# Mutations in a minibinder against a putative pre-16S rRNA nuclease

A surface that mixes aliphatic side chains with charges and exposed backbone requires a binder to bury hydrocarbon without stranding polar groups. The site on the putative pre-16S rRNA nuclease of *Thermoanaerobacter pseudethanolicus* posed this problem, with helices bearing leucine, valine, isoleucine and lysine beside a short strand. All complexes were computational models, and every binding outcome was predicted from them rather than measured.

Target sequence: MRIMGLDVGDKTIGVAISDLSGTIAQGLTTIKRSSNKKDFERIKQIINEYEVGMIIVGLPKNMNGTLGPQGQKVMRFVEHLKEAFSIPIILWDERLTTVEAQRVLIEKADISRAKRKEVIDKLAAVLILQNYLDSQKNK

Starting 64-residue minibinder: QKLTADELFNLLQAFMLSPMAITRKRKAGEDSSADEARFREAKRELIEGGLPKEDLEKEERKLQ

The two are predicted to dock like this:
């Protein structure tokens, strides 16, 4: 089975998928959000197509460990996700993932702002998932 | 040469993930030479695609 990583934003969800051995994350797509129902239908399609057995969701926290507004929105998204799907859903602390450096590099690329957003969201999902996968190999 | 969004994503993914694979393989006593080559090629193609070399080298040092 594969593991899916999600970077949940207001307008988009970045999606990454693991290989069959659960070693390497790879970016899959960026979902343009519309409604929870439609968003979850798209997630369900990916789960079925890739035989996903677990979802890792990045949880943005303030550096002091508290949840800001975005973290609270992600928590609510996960509550609904757990109601809709029976596979394990794990929240993964994003504070150890350095997404800011990648954002700086992407903003200097000669592509549209919409395309930059898609790239950033997929990369964030990749880093979230890869960080999780690496943490499991040291057991 | 201008990078498409897909090309940029693939190169940045390689640029970020190859150092993680190198570290993992070195700790395990495994050969990391393919990952090292992938990193160098990704860095070179990002520079040729117009990303500033100085910014990439700053990020490279942070990844190591």
């Amino acid at each position: 089975m594969r593991i899916m990583g999600l970077d949940v934003g207001d307008k988009t969800i970045g999606v990454a998928i693991s290989d069959l051995s659960g070693t390497i994350a790879q970016g899959l797509t960026t979902i343009k959000r519309s409604s929870n129902k439609k968003d979850f239908e798209r997630i369900k399609q990916i789960i079925n197509e890739y035989e996903v057995g677990m979802i890792i969701v990045g949880l943005p926290k303030n550096m002091n460990g508290t949840l800001g507004p975005q973290g609270q929105k992600v928590m609510r998204f996960v509550e609904h996700l757990k109601e809709a799907f029976s596979i394990p859903i794990i929240l993964w602390d994003e504070r150890l993932t350095t997404v800011e450096a990648q954002r700086v590099l992407i903003e200097k690329a000669d592509i549209s702002r919409a395309k930059r957003k898609e790239v950033i969201d997929k990369l964030a999902a990749v880093l979230i998932l890869q960080n999780y996968l690496d943490s499991q190999k040291n057991k | 040469q201008k990078l498409t969004a897909d090309e940029l994503f693939n190169l940045l993914q390689a640029f970020m993930l190859s150092p993680m694979a190198i570290t993992r393989k070195r700790k395990a006593g495994e050969d990391s030479s393919a990952d090292e080559a992938r990193f160098r090629e990704a860095k070179r193609e990002l520079i040729e695609g117009g990303l500033p070399k100085e910014d990439l080298e700053k990020e490279e040092r942070k990844l190591q």

The binder's first helix supplied most of the starting interface. Its Leu8, Phe9, Leu12, Met16 and Leu17 lay against aliphatic target residues, while Gln13 hydrogen-bonded to the backbone of target Gly27. A loop and the third helix covered target Leu105 and Lys108. Each trial mutated the best design so far, called the template, and was compared with it.

## Trial 1: L12Q/L51S

L12Q/L51S scored far below the template. Binder Gln12 still touched target Ile106 and Leu123, but placed an amide against their hydrocarbon, probably at a cost in lost hydration. Binder Ser51 gave up the leucine's contacts with target Leu105 and Ala109, so either mutation could have been responsible.

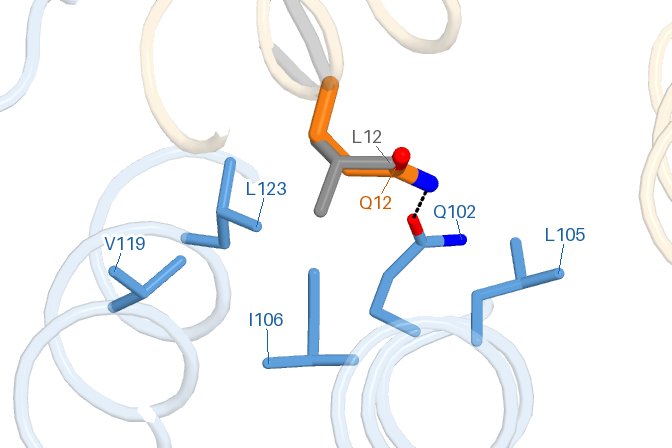
L12Q near target Ile106 and Leu123, with the old side chain in gray, the new one in orange and target residues in blue. Throughout, dashed lines are the polar contacts of just the one model drawn; the text follows the consensus of the predictions, so the two can differ.

## Trial 2: A5Y/M16Q

A5Y/M16Q was predicted to be damaging. Binder Tyr5 reached beyond target Lys115 to Glu118, Val119 and Lys122. Binder Gln16 hydrogen-bonded to target Gln102 and stayed against Leu127, but lost the methionine's contact with Leu123. The added contacts may not have repaid the loss of nonpolar packing.

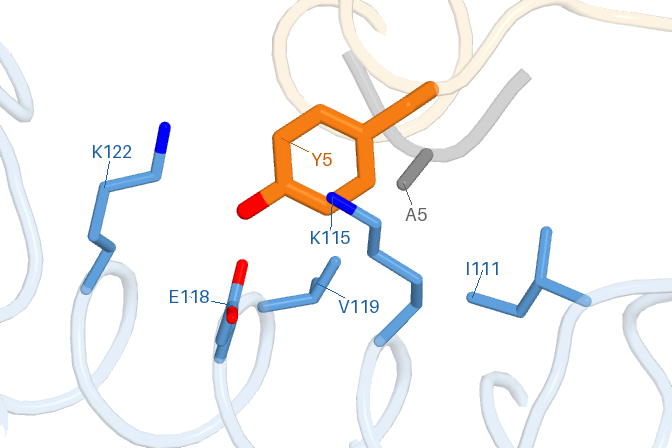
A5Y beside target Lys115, Glu118, Val119 and Lys122.

## Trial 3: P19K/K43M

P19K/K43M scored above the starting design and became the template. Neither position contacted the target steadily, before or after. Elsewhere, binder Leu17, Met20 and Arg24 gained contacts with target Ile24, Leu127 and Asp134, respectively, while some other contacts lapsed. Proline disrupts helical hydrogen bonding, so its removal may have settled the first helix, although the two mutations were not tested separately.

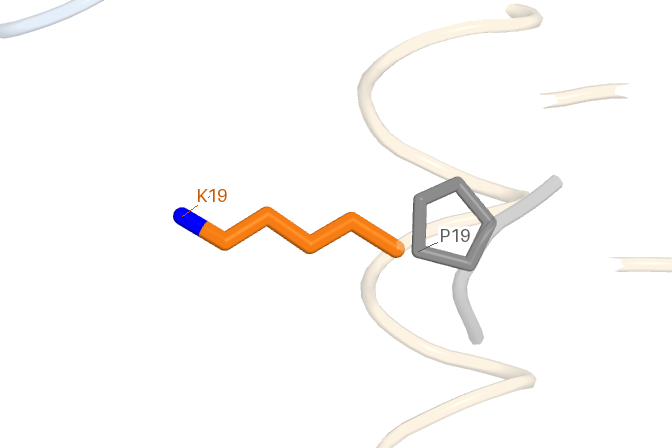
P19K, with no target residue near enough to be drawn.

## Trial 4: L17D/M20H

L17D/M20H was predicted to be severely damaging. Binder Leu17 had rested on target Ile24, Val126 and Gln130, and binder Met20 on target Leu127 and Gln130. Neither replacement held a steady contact, and the salt bridge from binder Arg24 to target Asp134 disappeared. This largely nonpolar patch appeared ill suited to the more polar pair.

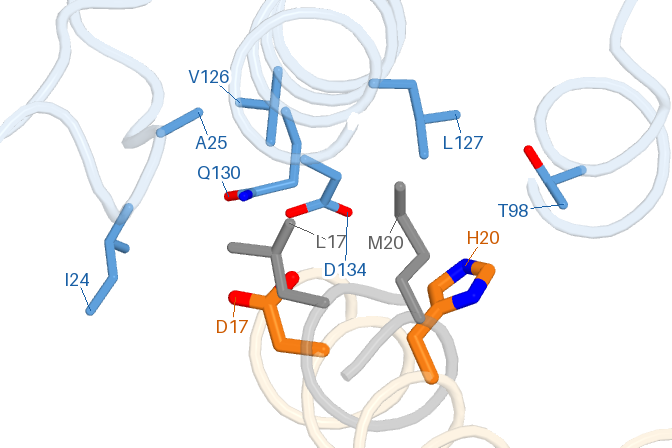
L17D/M20H with target Ile24, Val126, Leu127 and Gln130.

## Trial 5: Q13W/E59M

The Q13W/E59M variant scored far below the template. Binder Trp13 hydrogen-bonded to the target backbone at Ala25 instead of Gly27. It also lay against target Ile24 and Val126, which binder Leu17 lost, suggesting that the indole displaced its neighbor. In the third helix, binder residue 59 shifted from target Ala101 to Gln102.

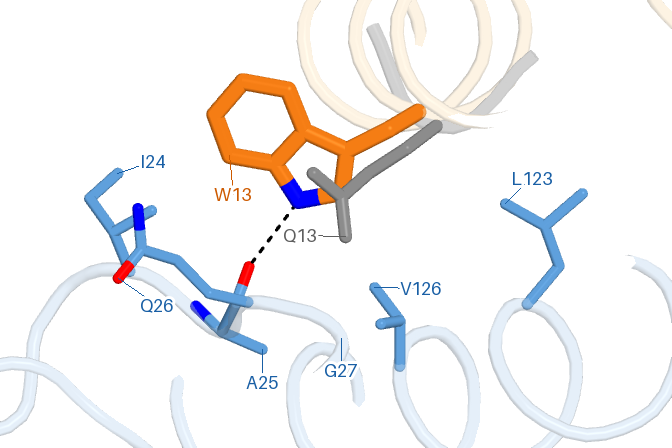
Q13W beside target Ile24, Ala25, Gly27 and Val126.

## Trial 6: F9L/L56H

F9L/L56H was predicted to be highly damaging. In the template, binder Phe9 sat among target Gly27, Val119, Lys122 and Leu123, and binder Leu56 touched target Leu105. The variant could not be placed reliably on the target, so a loss of packing at either position remained conjecture.

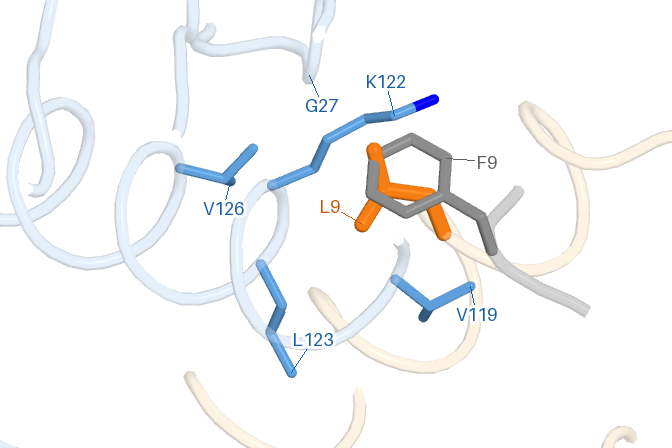
F9L among target Gly27, Val119, Lys122 and Leu123.

## Trial 7: A5F/E59Y

With A5F/E59Y, the design scored below the template. Binder Phe5 added target Glu118 and Val119 to the alanine's contact with Lys115, and binder Tyr59 covered target Leu105 as well as Ala101. Binder Met20 and Pro52 meanwhile lost target Leu127 and Leu105, respectively, so the rings may have redistributed packing without improving it.

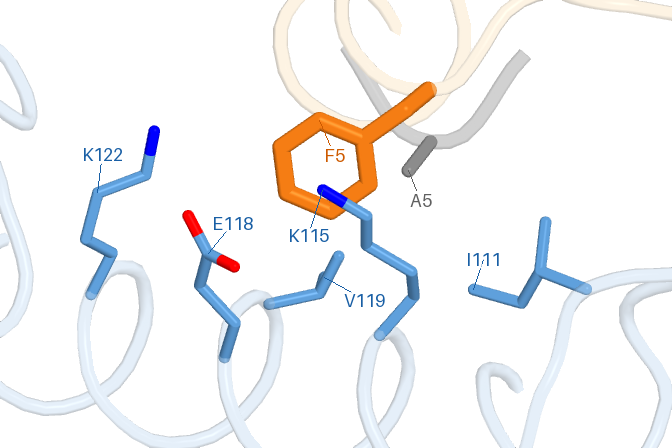
A5F near target Lys115, Glu118 and Val119.

## Trial 8: A5F/Q13S

A5F/Q13S scored far below the template. Binder Phe5 made the same contacts as in the preceding trial. Binder Ser13 only grazed target Leu123, giving up the glutamine's contacts with Gln26 and Val126 and its hydrogen bond to Gly27. Serine was probably too short to reach the strand, which could explain the steeper decline.

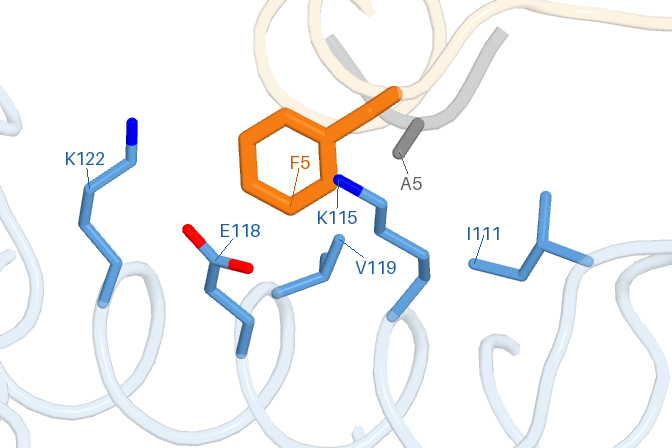
A5F with target Ile111, Lys115, Glu118 and Val119.

## Trial 9: L51W/L56Y

The aromatic pair L51W/L56Y was predicted to be damaging. Both binder leucines had touched target Leu105; Trp51 still did, but Tyr56 found no steady partner. Binder Pro52 also lost target Leu105 and Lys108, suggesting that the added bulk disturbed the seating of the loop.

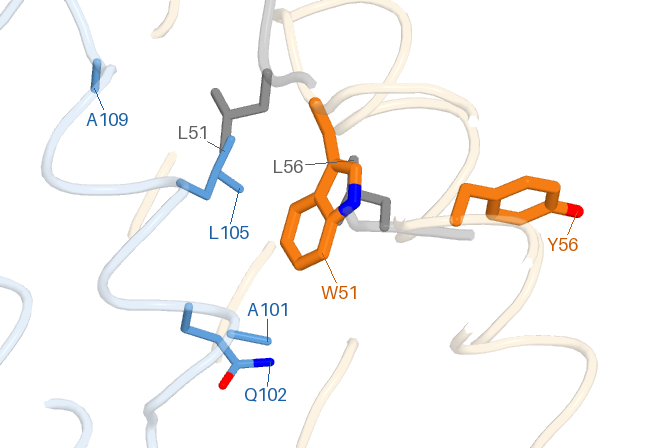
L51W/L56Y around target Ala101, Leu105 and Ala109.

## Trial 10: F9Y/L56E

F9Y/L56E scored far below the template. No dependable binding arrangement emerged, leaving the new contacts unknown. Both mutations added polarity where the binder had met hydrocarbon: a hydroxyl near target Val119 and Leu123, and a carboxylate near target Leu105. Either could have been costly to bury.

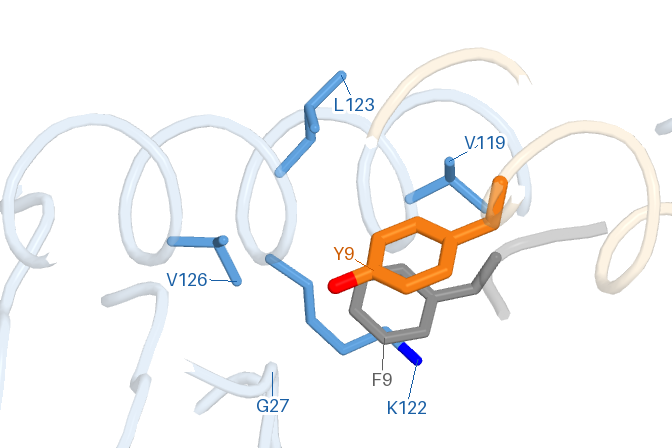
F9Y among target Gly27, Val119, Leu123 and Val126.

## Trial 11: Q13H/M16L

Q13H/M16L was predicted to be damaging. Binder His13 kept target Val126 but, like tryptophan, hydrogen-bonded to the backbone of Ala25 instead of Gly27. Binder Leu16 kept target Leu127 and exchanged Val126 for Gln102 and Leu123. The flexible, unbranched originals may have fitted these positions more closely.

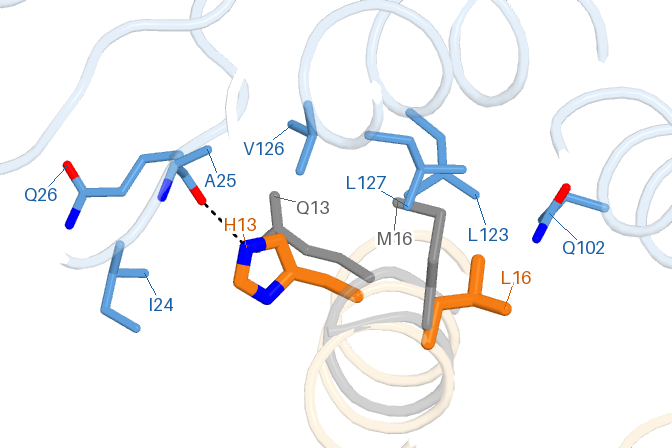
Q13H/M16L with target Ala25, Gln102, Val126 and Leu127.

## Trial 12: F9S/M20H

The design carrying F9S/M20H scored far below the template. Of the phenylalanine's partners, binder Ser9 retained only target Val119. Binder His20 kept target Leu127, lost Gln130 and hydrogen-bonded to Asn131 and Asp134. These bonds apparently did not compensate for removing the phenyl ring and the methionine.

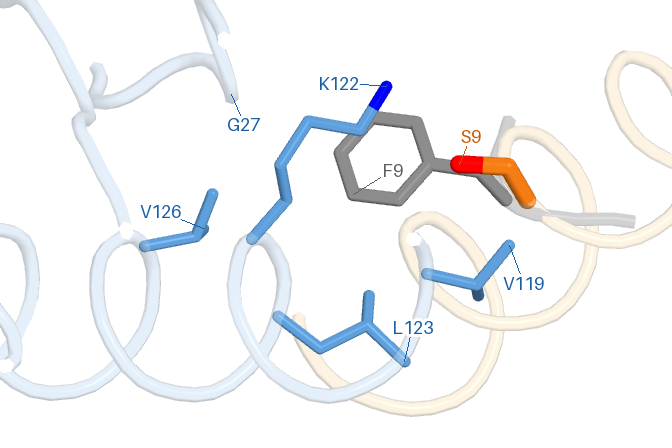
F9S beside target Val119, Lys122 and Leu123.

## Trial 13: L8F/F9Y

L8F/F9Y scored below the template. Binder Phe8 extended from target Ile106 to Ala109, Ile111 and Val119. Binder Tyr9 kept target Val119, Lys122 and Leu123 but lost Gly27, possibly because its hydroxyl fitted poorly beside the strand. Crowding between the adjacent rings was another possibility.

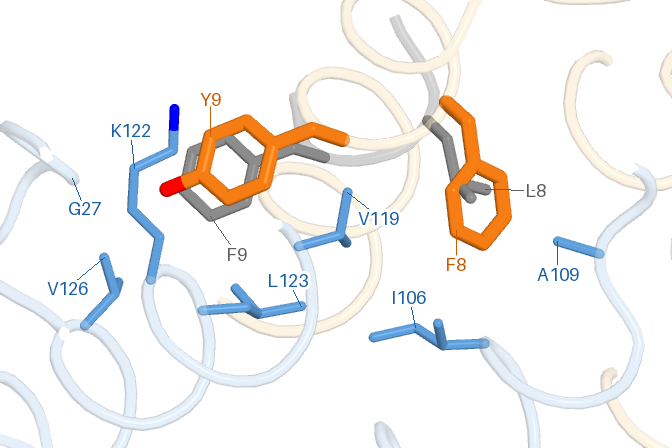
L8F/F9Y with target Gly27, Ile106, Val119 and Leu123.

## Trial 14: L8F/M20T

L8F/M20T was predicted to be severely damaging. Binder Phe8 again reached target Ala109 and Ile111, whereas binder Thr20 lost target Leu127 and Gln130 and merely brushed Asp134. Threonine is short, β-branched and less favorable in helices than methionine, any of which may have contributed.

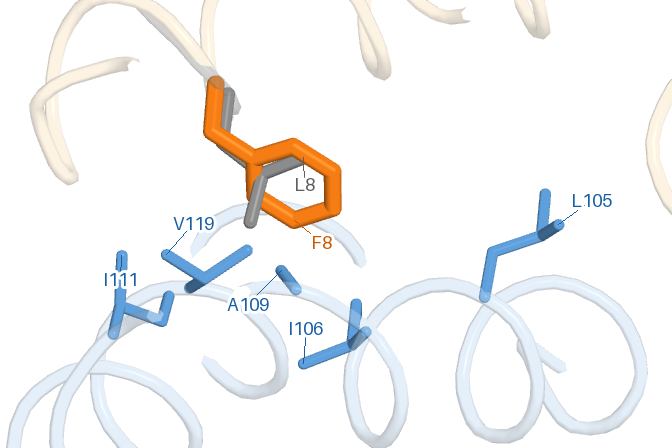
L8F near target Ile106, Ala109 and Ile111.

## Trial 15: A5F/D55W

A5F/D55W scored below the template. Binder Phe5 again spread onto target Glu118 and Val119. Binder Trp55 traded the aspartate's salt bridge with target Lys108 for contacts with Val104 and Leu105. Binder Leu51 lost target Leu105, so the indole may have replaced existing packing as much as it added any.

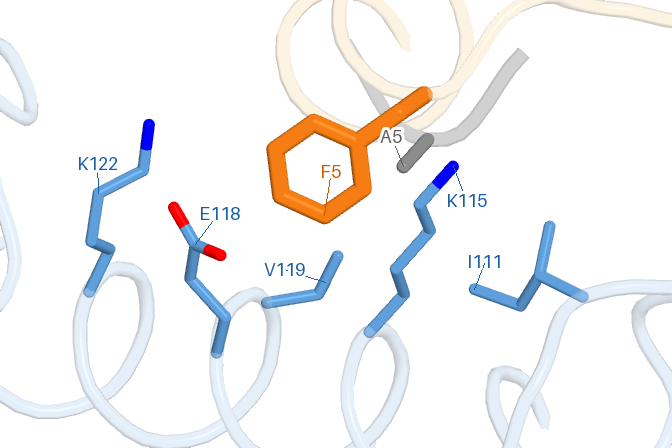
A5F alongside target Lys115, Glu118 and Val119.

## Trial 16: F9D/D55Y

F9D/D55Y was predicted to be damaging. Binder Asp9 kept target Val119 and formed a salt bridge with Lys122, but lost Gly27 and Leu123. Binder Tyr55 left target Lys108 for Val104 and Leu105. The new ion pair may have partly offset the missing phenyl ring.

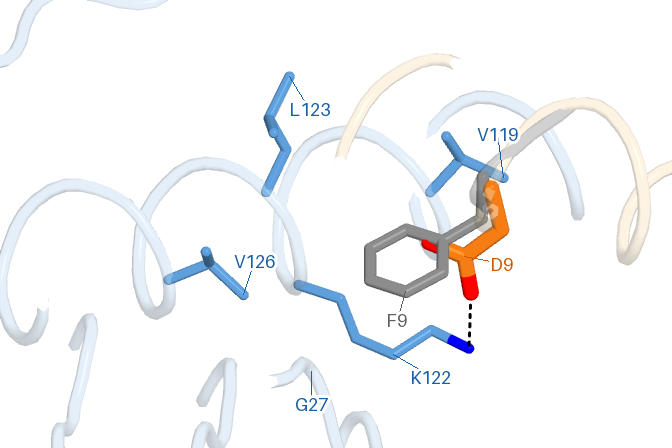
F9D beside target Val119, Lys122 and Leu123.

## Trial 17: L51Q/D55E

L51Q/D55E was predicted to be tolerated, scoring about level with the template, which was retained. Binder Gln51 only skimmed target Leu105 and Ala109, and binder Glu55 touched target Val104 instead of pairing with Lys108. Neither the leucine nor the salt bridge therefore seemed essential, which made L12Q the likelier cause of the decline in trial 1.

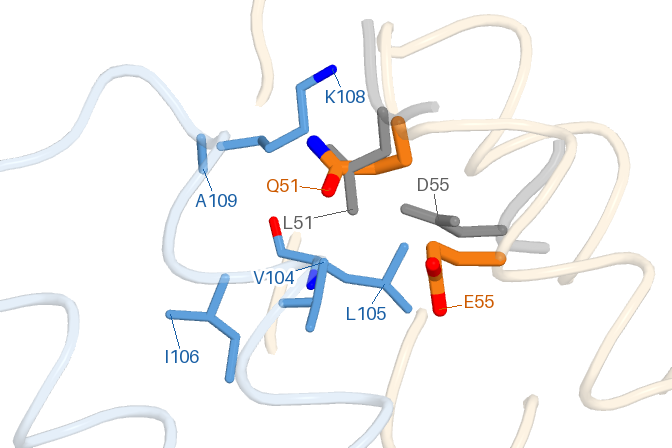
L51Q/D55E with target Val104, Leu105, Lys108 and Ala109.

## Trial 18: M16L/M20N

M16L/M20N scored far below the template. Binder Leu16 met target Gln102, Leu123 and Leu127, as in trial 11. Binder Asn20 lost target Gln130 and scarcely reached Leu127. Histidine, threonine and asparagine at position 20 had each accompanied a large decline, suggesting a preference for a long nonpolar side chain.

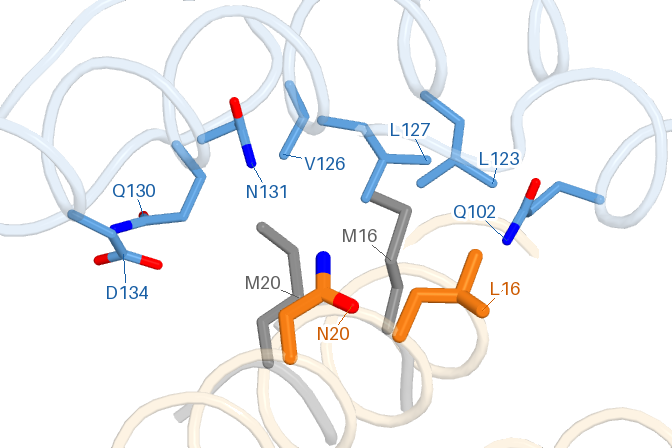
M16L/M20N with target Gln102, Leu123, Leu127 and Gln130.

## Trial 19: A14V/E45K

A14V/E45K was predicted to be advantageous and was carried forward. Neither position had a steady target contact in either design. Binder Phe9, Met16 and Met20 gained target Val126, Thr98 and Asn131, respectively, while binder Leu17, Met20 and Pro52 lost target Ile24, Leu127 and Leu105. These exchanges did not clearly explain the gain, which may have arisen from the binder's internal packing or charge.

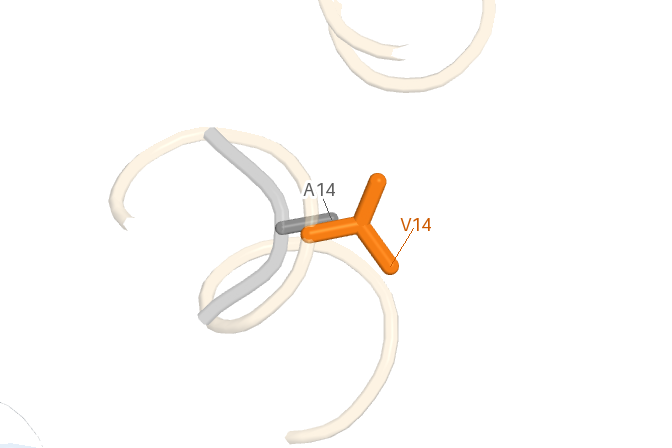
A14V, with no target residue close enough to be shown.

## The final design

The best design combined P19K/K43M with A14V/E45K. It scored far above the starting design, and its interface was modeled with confidence.

Final sequence: QKLTADELFNLLQVFMLSKMAITRKRKAGEDSSADEARFREAMRKLIEGGLPKEDLEKEERKLQ

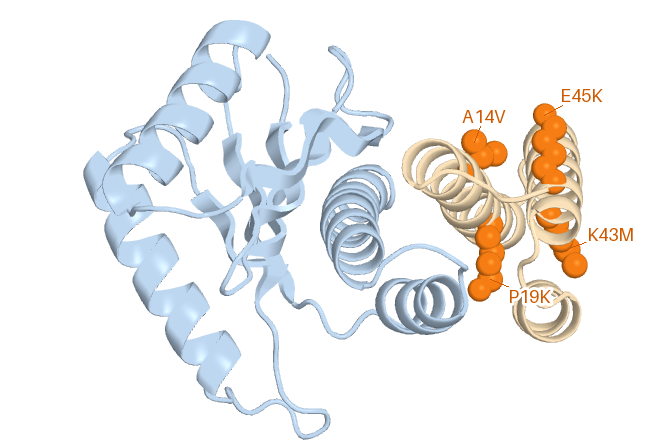
The final complex, with the target in pale blue, the binder in pale orange and the side chains of A14V/P19K/K43M/E45K as orange spheres.

## What the predictions favored

The predictions favored a helix presenting nonpolar side chains and a well-placed hydrogen-bonding amide. Because mutations came in pairs, the preferences at single positions remained inferences. Binder position 9 was best served by phenylalanine against target Gly27, Val119, Lys122 and Leu123. Leucine suited binder position 12, on target Ile106 and Leu123, and position 17, on target Val126 and Gln130. Methionine suited binder positions 16 and 20, along target Leu127 and Gln130. Among the residues tried at binder position 13, only glutamine hydrogen-bonded to target Gly27.

At the margins, binder Lys2, Arg24 and Asp55 paired with target Asp110, Asp134 and Lys108, although the last pairing appeared dispensable. Binder position 51 accepted glutamine, whereas every variant that removed binder Leu56 from target Leu105 scored below its template.

The predictions argued against shortening the central side chains or making the nonpolar ones polar. They also disfavored variants with aromatic rings at binder positions 5, 8, 51, 55, 56 or 59, even when contact broadened. They favored keeping the contacting side chains and mutating helical positions outside the interface.